Side-chain requirements for a nanobody against a Flavobacterium carboxypeptidase-like protein

A binder to this site on a carboxypeptidase-like protein from Flavobacterium faces a mixed surface. Methionine, leucine and tyrosine side chains lie on strands among acidic residues, next to a loop rich in lysine. Covering nonpolar groups is generally favorable, but any charge covered along with them loses water and needs a partner in return. Here a nanobody is mutated in successive variants, each made from and compared with the best design so far, called the current lead. All structures and binding outcomes are computational estimates, and none has been measured.

The target sequence is: MKYFLVFFFLILLTSCDGVQEASGMIVDLETKKPLDKVAIKIAEDDLIYSDKNGYFELFRVTGFAFSNNDLTVILSKDNYETDTITIKNGDDKLIKMSRVE

The starting nanobody is: EVQLLESGGGEVQPGGSLRLSCAASGFTLSDYQMSWYRQAPGKQREWVSTIVGKRLKLYAESVKGRFTISRDNAKNTLYLQMSSLRAEDTAVYYCARSSPDNPSLDPDDADVWGQGTLVTVKP

Structure prediction before any mutation:
């Protein structure tokens, strides 16, 4: 019976959620102007868009806190080359996108 | 009346540190995208760093890890803490406010400029 209480207590201590967060600004590589409405796909079902200033903010709660919580995102916008980047968890990034020719 | 006033420039040895200040009047700094630019003799004005909102801080690759942008909202003052200074950091440093309608990192798109403060890193 004592081992059941200790085991139950240990399960409660390991129930912490992990957090992924990142932010950034997306600009045109050549003009340096912000790019709005860039689709930012995180994992299969998460999608956000940059705002009129080219800013975005990512915040996700994961099931477990593991050592590698970097965020891999796919960036797309009409007339721009689609890009896949990795953002270190908790970091801010300036992203430069190239127009398609 | 909207104004930006830079201070804190001077001469420093390589590896030294300086803190630049930019006091704003006529507007609230925290409502705008604020940037530092620099211009070395004979060169075009180049972007150094930008701060937006509470947490977004961006740096040119040439200064990343050595320079820190920050803001004191109570004093309505923007700062650039410079460390590990090199001869190539010698320039006039300017603070600037981005246009709220068309923000960009291109210096030609900024709508308010300070007069600049000279930083000289002696060889």
């Amino acid at each position: 019976m004592k081992y059941f209480l200790v085991f139950f207590f240990l399960i409660l201590l390991t129930s912490c959620d992990g957090v992924q967060e990142a932010s950034g600004m997306i600009v045109d590589l050549e003009t340096k102007k912000p790019l709005d409405k860039v689709a930012i796909k995180i994992a299969e079902d998460d999608l956000i868009y940059s705002d009129k200033n080219g800013y975005f903010e990512l915040f996700r709660v994961t099931g477990f806190a593991f050592s590698n919580n970097d965020l891999t995102v796919i960036l797309s916008k009409d007339n721009y080359e689609t890009d896949t980047i990795t953002i270190k968890n908790g970091d801010d990034k300036l992203i430069k996108m190239s127009r398609v020719e | 009346e909207v104004q930006l006033l830079e201070s804190g420039g001077g001469e420093v040895q390589p590896g030294g540190s300086l803190r630049l200040s930019c006091a704003a009047s006529g507007f609230t700094l925290s409502d705008y995208q604020m940037s530092w630019y620099r211009q070395a003799p004979g060169k075009q004005r180049e972007w150094v760093s930008t701060i937006v909102g509470k947490r977004l801080k961006l740096y040119a690759e040439s200064v990343k890890g050595r320079f820190t942008i920050s803001r004191d909202n109570a004093k309505n003052t923007l700062y650039l803490q410079m460390s590990s200074l090199r001869a190539e950091d010698t320039a006039v440093y300017y603070c600037a406010r981005s246009s709220p309608d068309n923000p960009s990192l291109d210096p030609d798109d900024a709508d308010v400029w300070g007069q600049g403060t000279l930083v000289t890193v002696k060889p």

Residues are numbered sequentially along each chain, not by an antibody scheme. In the starting model, the nanobody's CDR2 lies against the target strands, CDR3 reaches the lysine-bearing loop, and framework residue W47 rests on target L94.

The first variant, V52W+L58K, alters CDR2, where V52 has no steady contact and L58 lies against target M25, D92, K93 and L94. Predicted affinity is far lower, and no reliable bound arrangement emerges. A charge beside methionine and leucine may be costly, or the tryptophan may be too large, but the two effects cannot be separated.

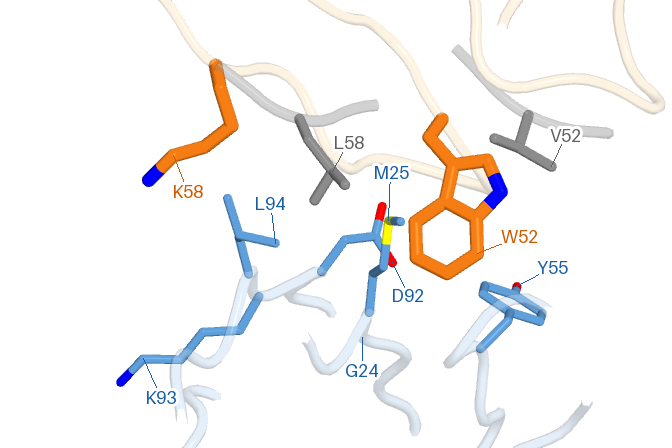
V52W+L58K is shown near target M25, Y55, D92 and L94, with old side chains in gray, new ones in orange and target residues in blue. Only one of the repeated predictions is pictured each time, with dashes for its possible hydrogen bonds; some don't hold up in repeat predictions, and the text doesn't count them.

P103L+S104T changes neighboring CDR3 residues that touch target N53 and K33, respectively. This variant is predicted to bind much more weakly than the starting design and cannot be placed with confidence. Losing the rigid proline or adding a branch at position 104 could disturb the shape of the loop.

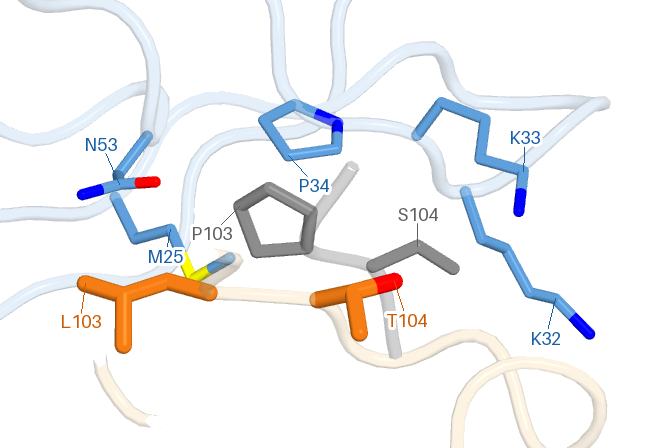
P103L+S104T is shown with target K32, K33, P34 and N53.

In R55Y+L105E, the CDR2 arginine being replaced forms salt bridges with target E21 and E57, and the CDR3 leucine covers target M25 and L94. The predicted effect is strongly negative, with no dependable model of the complex. Glutamate is a poor chemical match for that nonpolar patch, although loss of the arginine's charge pairs may also contribute.

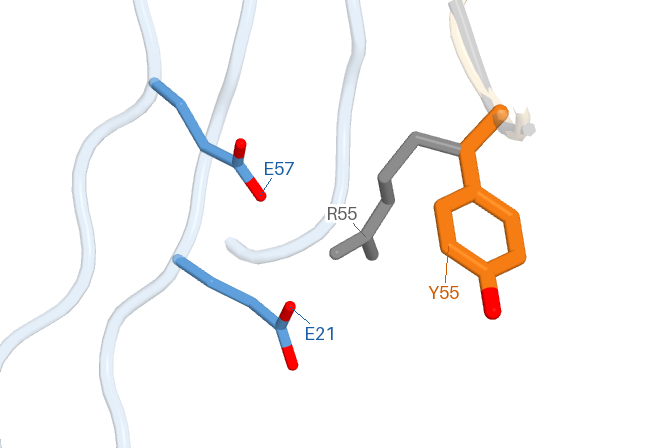
Binder mutation R55Y is overlaid on the earlier design's pose beside target E21 and E57.

Q33V replaces a CDR1 glutamine that only grazes target M25. Predicted binding is reduced, and the binding mode becomes uncertain. So slight a contact does not explain the loss, though the length or polar tip of glutamine may matter.

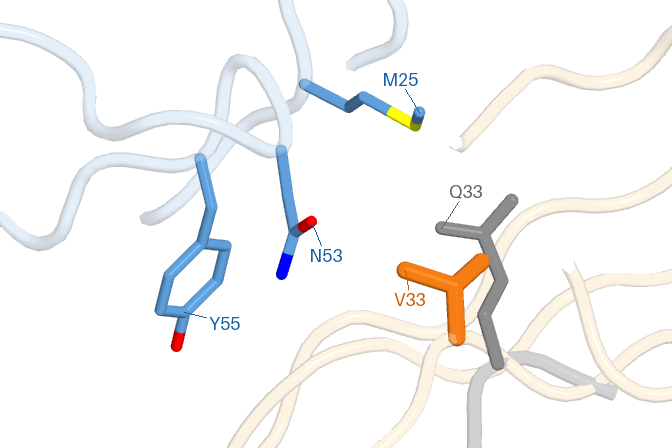
Q33V is shown with target M25, N53 and Y55.

D109Y puts an aromatic ring in place of the CDR3 aspartate that pairs with target K33. The mutation is expected to reduce affinity, so the starting design remains the current lead. No clear pose is available, but a likely cause is that neutral tyrosine cannot balance the lysine's charge.

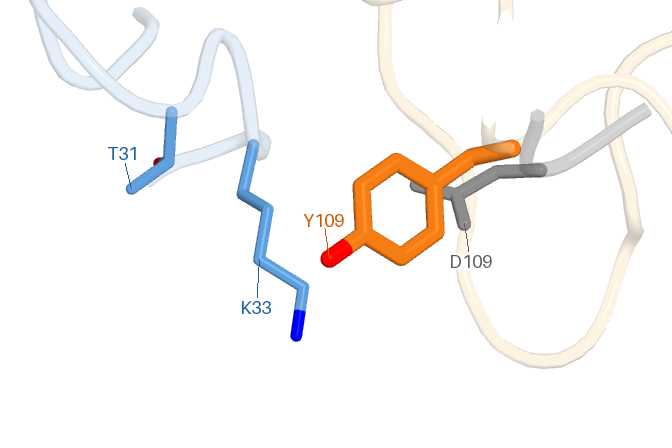
D109Y is shown beside target T31 and K33.

V52N places an amide at the CDR2 position where valine has no consistent partner. Predicted affinity is higher, and this variant becomes the current lead. N52 now lies against target Y55. A compact polar side chain plausibly suits the edge of a tyrosine, although the modelled contact is packing and no hydrogen bond is evident.

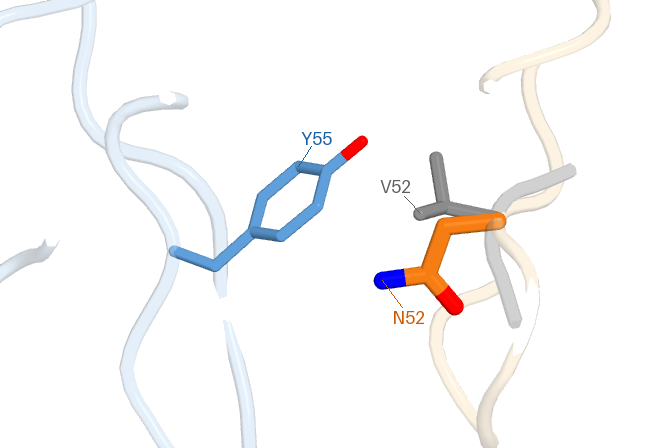
V52N is shown with target Y55.

R55H+S99D is built on this background, in which binder R55 now pairs with target D92, while S99 in CDR3 makes no lasting contact. Predicted binding is improved, and both mutations are carried forward. H55 only brushes target E57 and D92, D99 still lacks a steady partner, and a salt bridge appears between binder K64 and target D91. The nanobody may settle slightly differently, but neither mutation can take the credit alone. A salt bridge from position 55 appears dispensable in this setting.

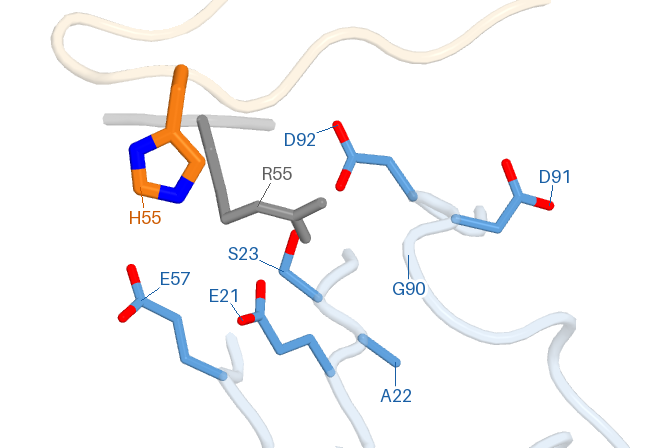
R55H is shown among target E21, S23, E57, D91 and D92.

K57R exchanges one basic residue for another at a CDR2 position that makes a backbone hydrogen bond to target D92. Predicted binding is essentially unchanged, and the current lead keeps its lysine. Arginine preserves the bond, as is reasonable for an interaction made through the main chain.

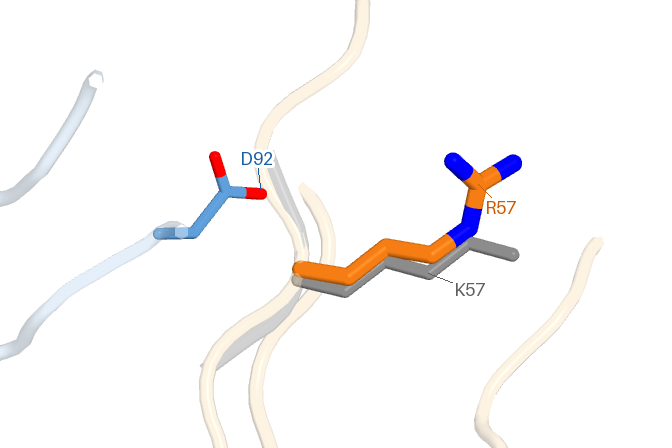
K57R is shown beside target D92.

S104D introduces an acid where the CDR3 serine rests against target K33. The variant is predicted to bind far more weakly. D104 does form a salt bridge with K33 and touches target P34, and binder K54 reaches target Y55. However, binder Q33 loses the hydrogen bond it makes to Y55 in the current lead, N52 leaves the same tyrosine, and L56 loses target S23. The new charge pair may pull the nanobody out of register, at a cost greater than its local benefit.

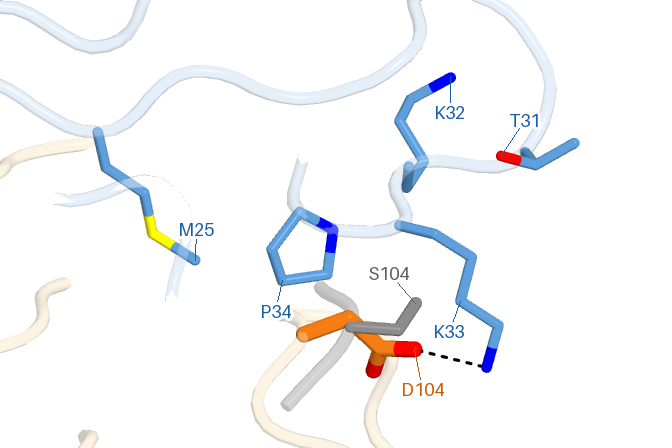
S104D is shown with target M25, K32, K33 and P34.

D106N removes the charge from a CDR3 residue that only skims target T31 and K32. The predicted effect is positive, and the mutation joins the current lead. N106 makes the same marginal contacts, which therefore do not explain the gain. One possibility is that a neutral amide eases repulsion within the acidic CDR3.

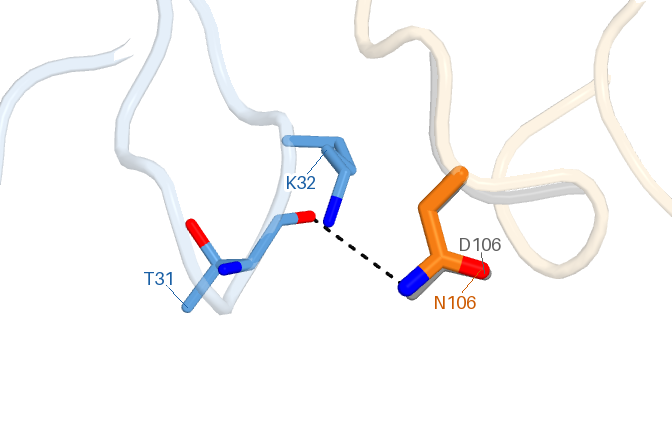
D106N is shown near target T31 and K32.

K54R+L58I combines two conservative CDR2 changes. K54 scarcely reaches target E57, whereas L58 sits on target M25, D92, K93 and L94. Predicted affinity is lower. I58 keeps the leucine's partners, and R54 gains a salt bridge with target E57 and contact with target Y55. Binder H55 adds a backbone hydrogen bond to that tyrosine, but Q33 loses its own bond to it, and L56 trades target S23 and D92 for M25. Either mutation could drive this rearrangement, which seems to give up more than it gains.

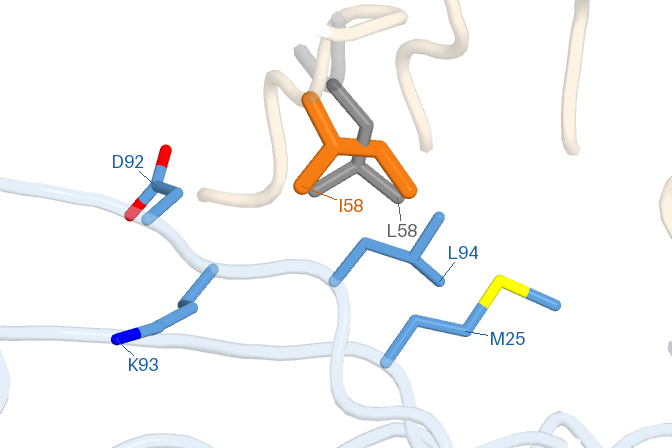
L58I is shown against target M25, D92, K93 and L94.

L56G removes a CDR2 side chain that spans target S23, G24, Y55 and D92. It is expected to reduce affinity greatly. Glycine retains only a faint contact with D92. Leucine probably fills the space over target G24, which has no side chain of its own, and glycine may also make the binder loop too flexible.

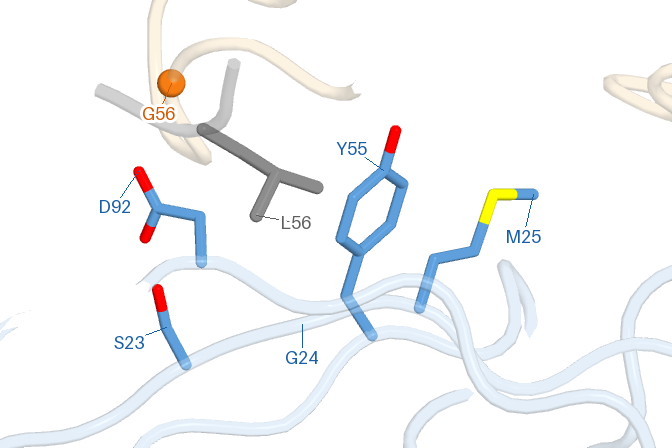
L56G is shown with target S23, G24, Y55 and D92.

Q33M+N102W replaces two amides with hydrophobic residues. In the current lead, Q33 hydrogen-bonds to target Y55, and N102 in CDR3 to target K33. Predicted binding is sharply reduced. M33 settles on target M25, W102 hardly reaches K33, and both hydrogen bonds are gone. Although binder K54 gains contact with Y55, N52 loses it, S104 leaves target K33, and L105 loses its main-chain hydrogen bond with target K32. Together with Q33V, this suggests that polar groups help position the loops, though the share of each mutation is unknown.

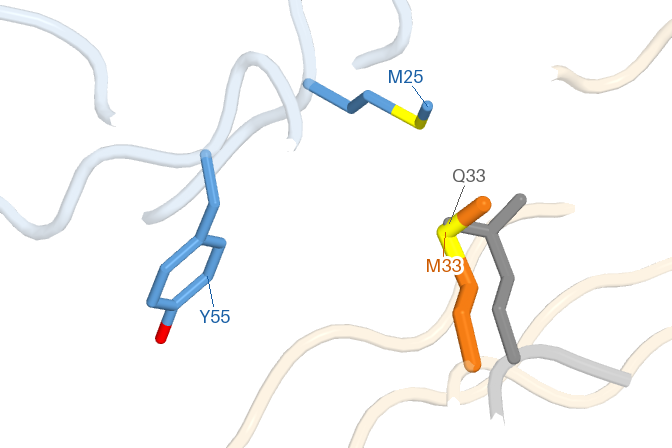
Q33M is shown with target M25 and Y55.

L58F+N106D enlarges the leucine lying on target M25, D92, K93 and L94, and restores the aspartate at the fringe of target T31 and K32. Predicted affinity is much lower. F58 keeps M25 and D92 but moves from K93 and L94 to target G24 and Y55. Binder L56 loses G24, Y55 and D92, and meets target E57 instead. The ring thus appears to displace the neighboring leucine. D106 stays peripheral, but it reverses an earlier gain and probably adds to the loss.

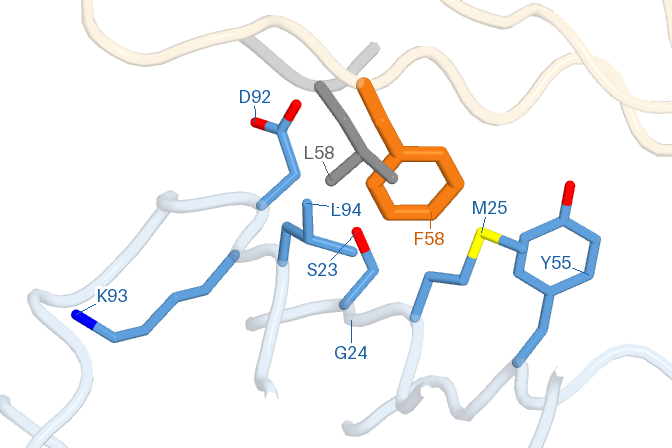
L58F is shown among target G24, M25, Y55, D92, K93 and L94.

K57R recurs, now with N106 present, at the position whose backbone bonds to target D92. The predicted effect is again about neutral, and the mutation is not retained. The hydrogen bond persists, suggesting that either basic side chain serves equally well.

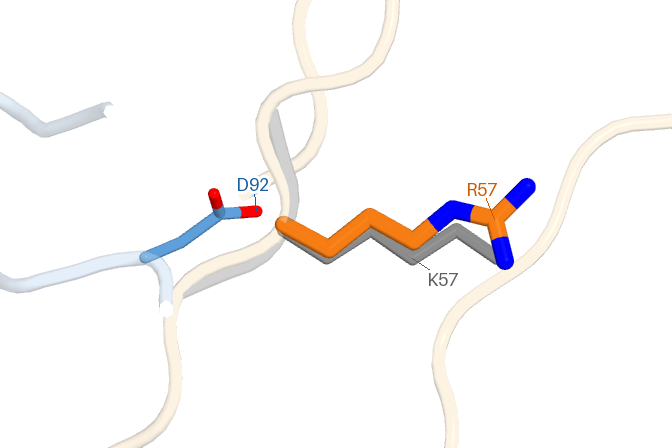
K57R is shown with target D92.

L58E+L105W changes both leucines that cover target M25 and L94. L58 also contacts target D92 and K93, and L105 bonds backbone to backbone with target K32. This variant is predicted to bind far more weakly, and no trustworthy pose results. Glutamate would bring a negative charge to a nonpolar patch next to target D92, while tryptophan may not fit the space that leucine occupies.

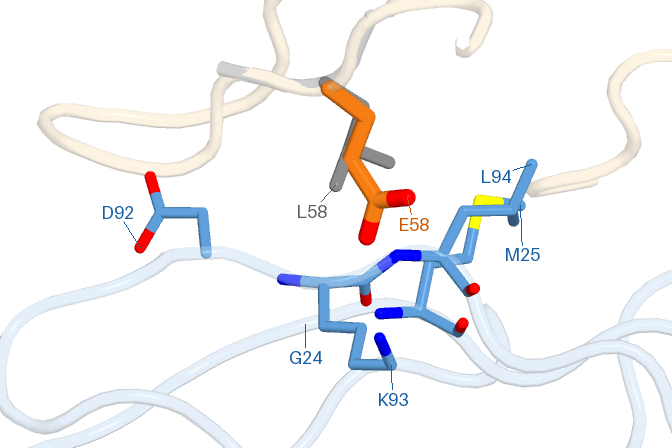
L58E is overlaid on the earlier design's pose near target M25, D92, K93 and L94.

The best design overall carries V52N+R55H+S99D+D106N. It is predicted to bind far more tightly than the starting nanobody, and its interface is modelled with confidence.

Its sequence is: EVQLLESGGGEVQPGGSLRLSCAASGFTLSDYQMSWYRQAPGKQREWVSTINGKHLKLYAESVKGRFTISRDNAKNTLYLQMSSLRAEDTAVYYCARSDPDNPSLNPDDADVWGQGTLVTVKP

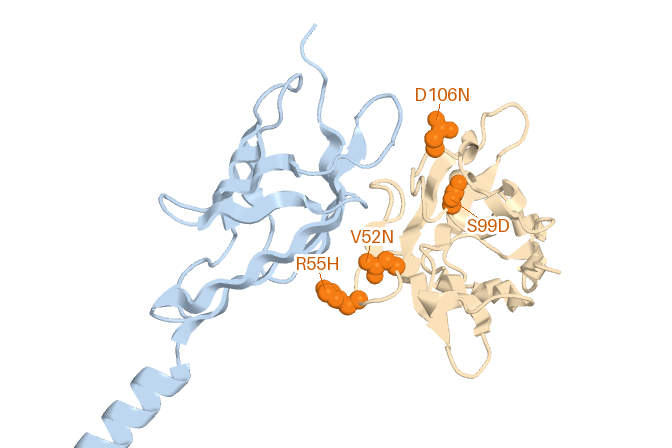
The whole final complex is shown with the target in pale blue, the binder in pale orange and the side chains that differ from the start as orange spheres.

The predictions favor a binder with an aliphatic center. L58 and L105 cover target M25 and L94, supported by W47 on L94, while L56 lies across target S23, G24, Y55 and D92. Leucine is the preferred residue among those tried at positions 56, 58 and 105, although only position 56 is tested in isolation. Around this center, the models favor neutral amides at binder positions 33 and 52 facing target Y55, and a backbone hydrogen bond to target D92 from position 57, where lysine and arginine are interchangeable.

At the target's lysine loop, the favored arrangement pairs binder D109 and N102 with target K33, lets S104 and L105 hydrogen-bond to the backbone of target K32, and rests P103 on target P34 and N53. Asparagine is preferred to aspartate at binder position 106, and H55 and D99 are favored as a pair. The predictions argue against removing the side chain at 56, losing the acid at 109 or adding one at 104, and, less directly, against charged or aromatic replacements for the central leucines. They also disfavor extra salt bridges that come at the expense of the existing contacts around target Y55.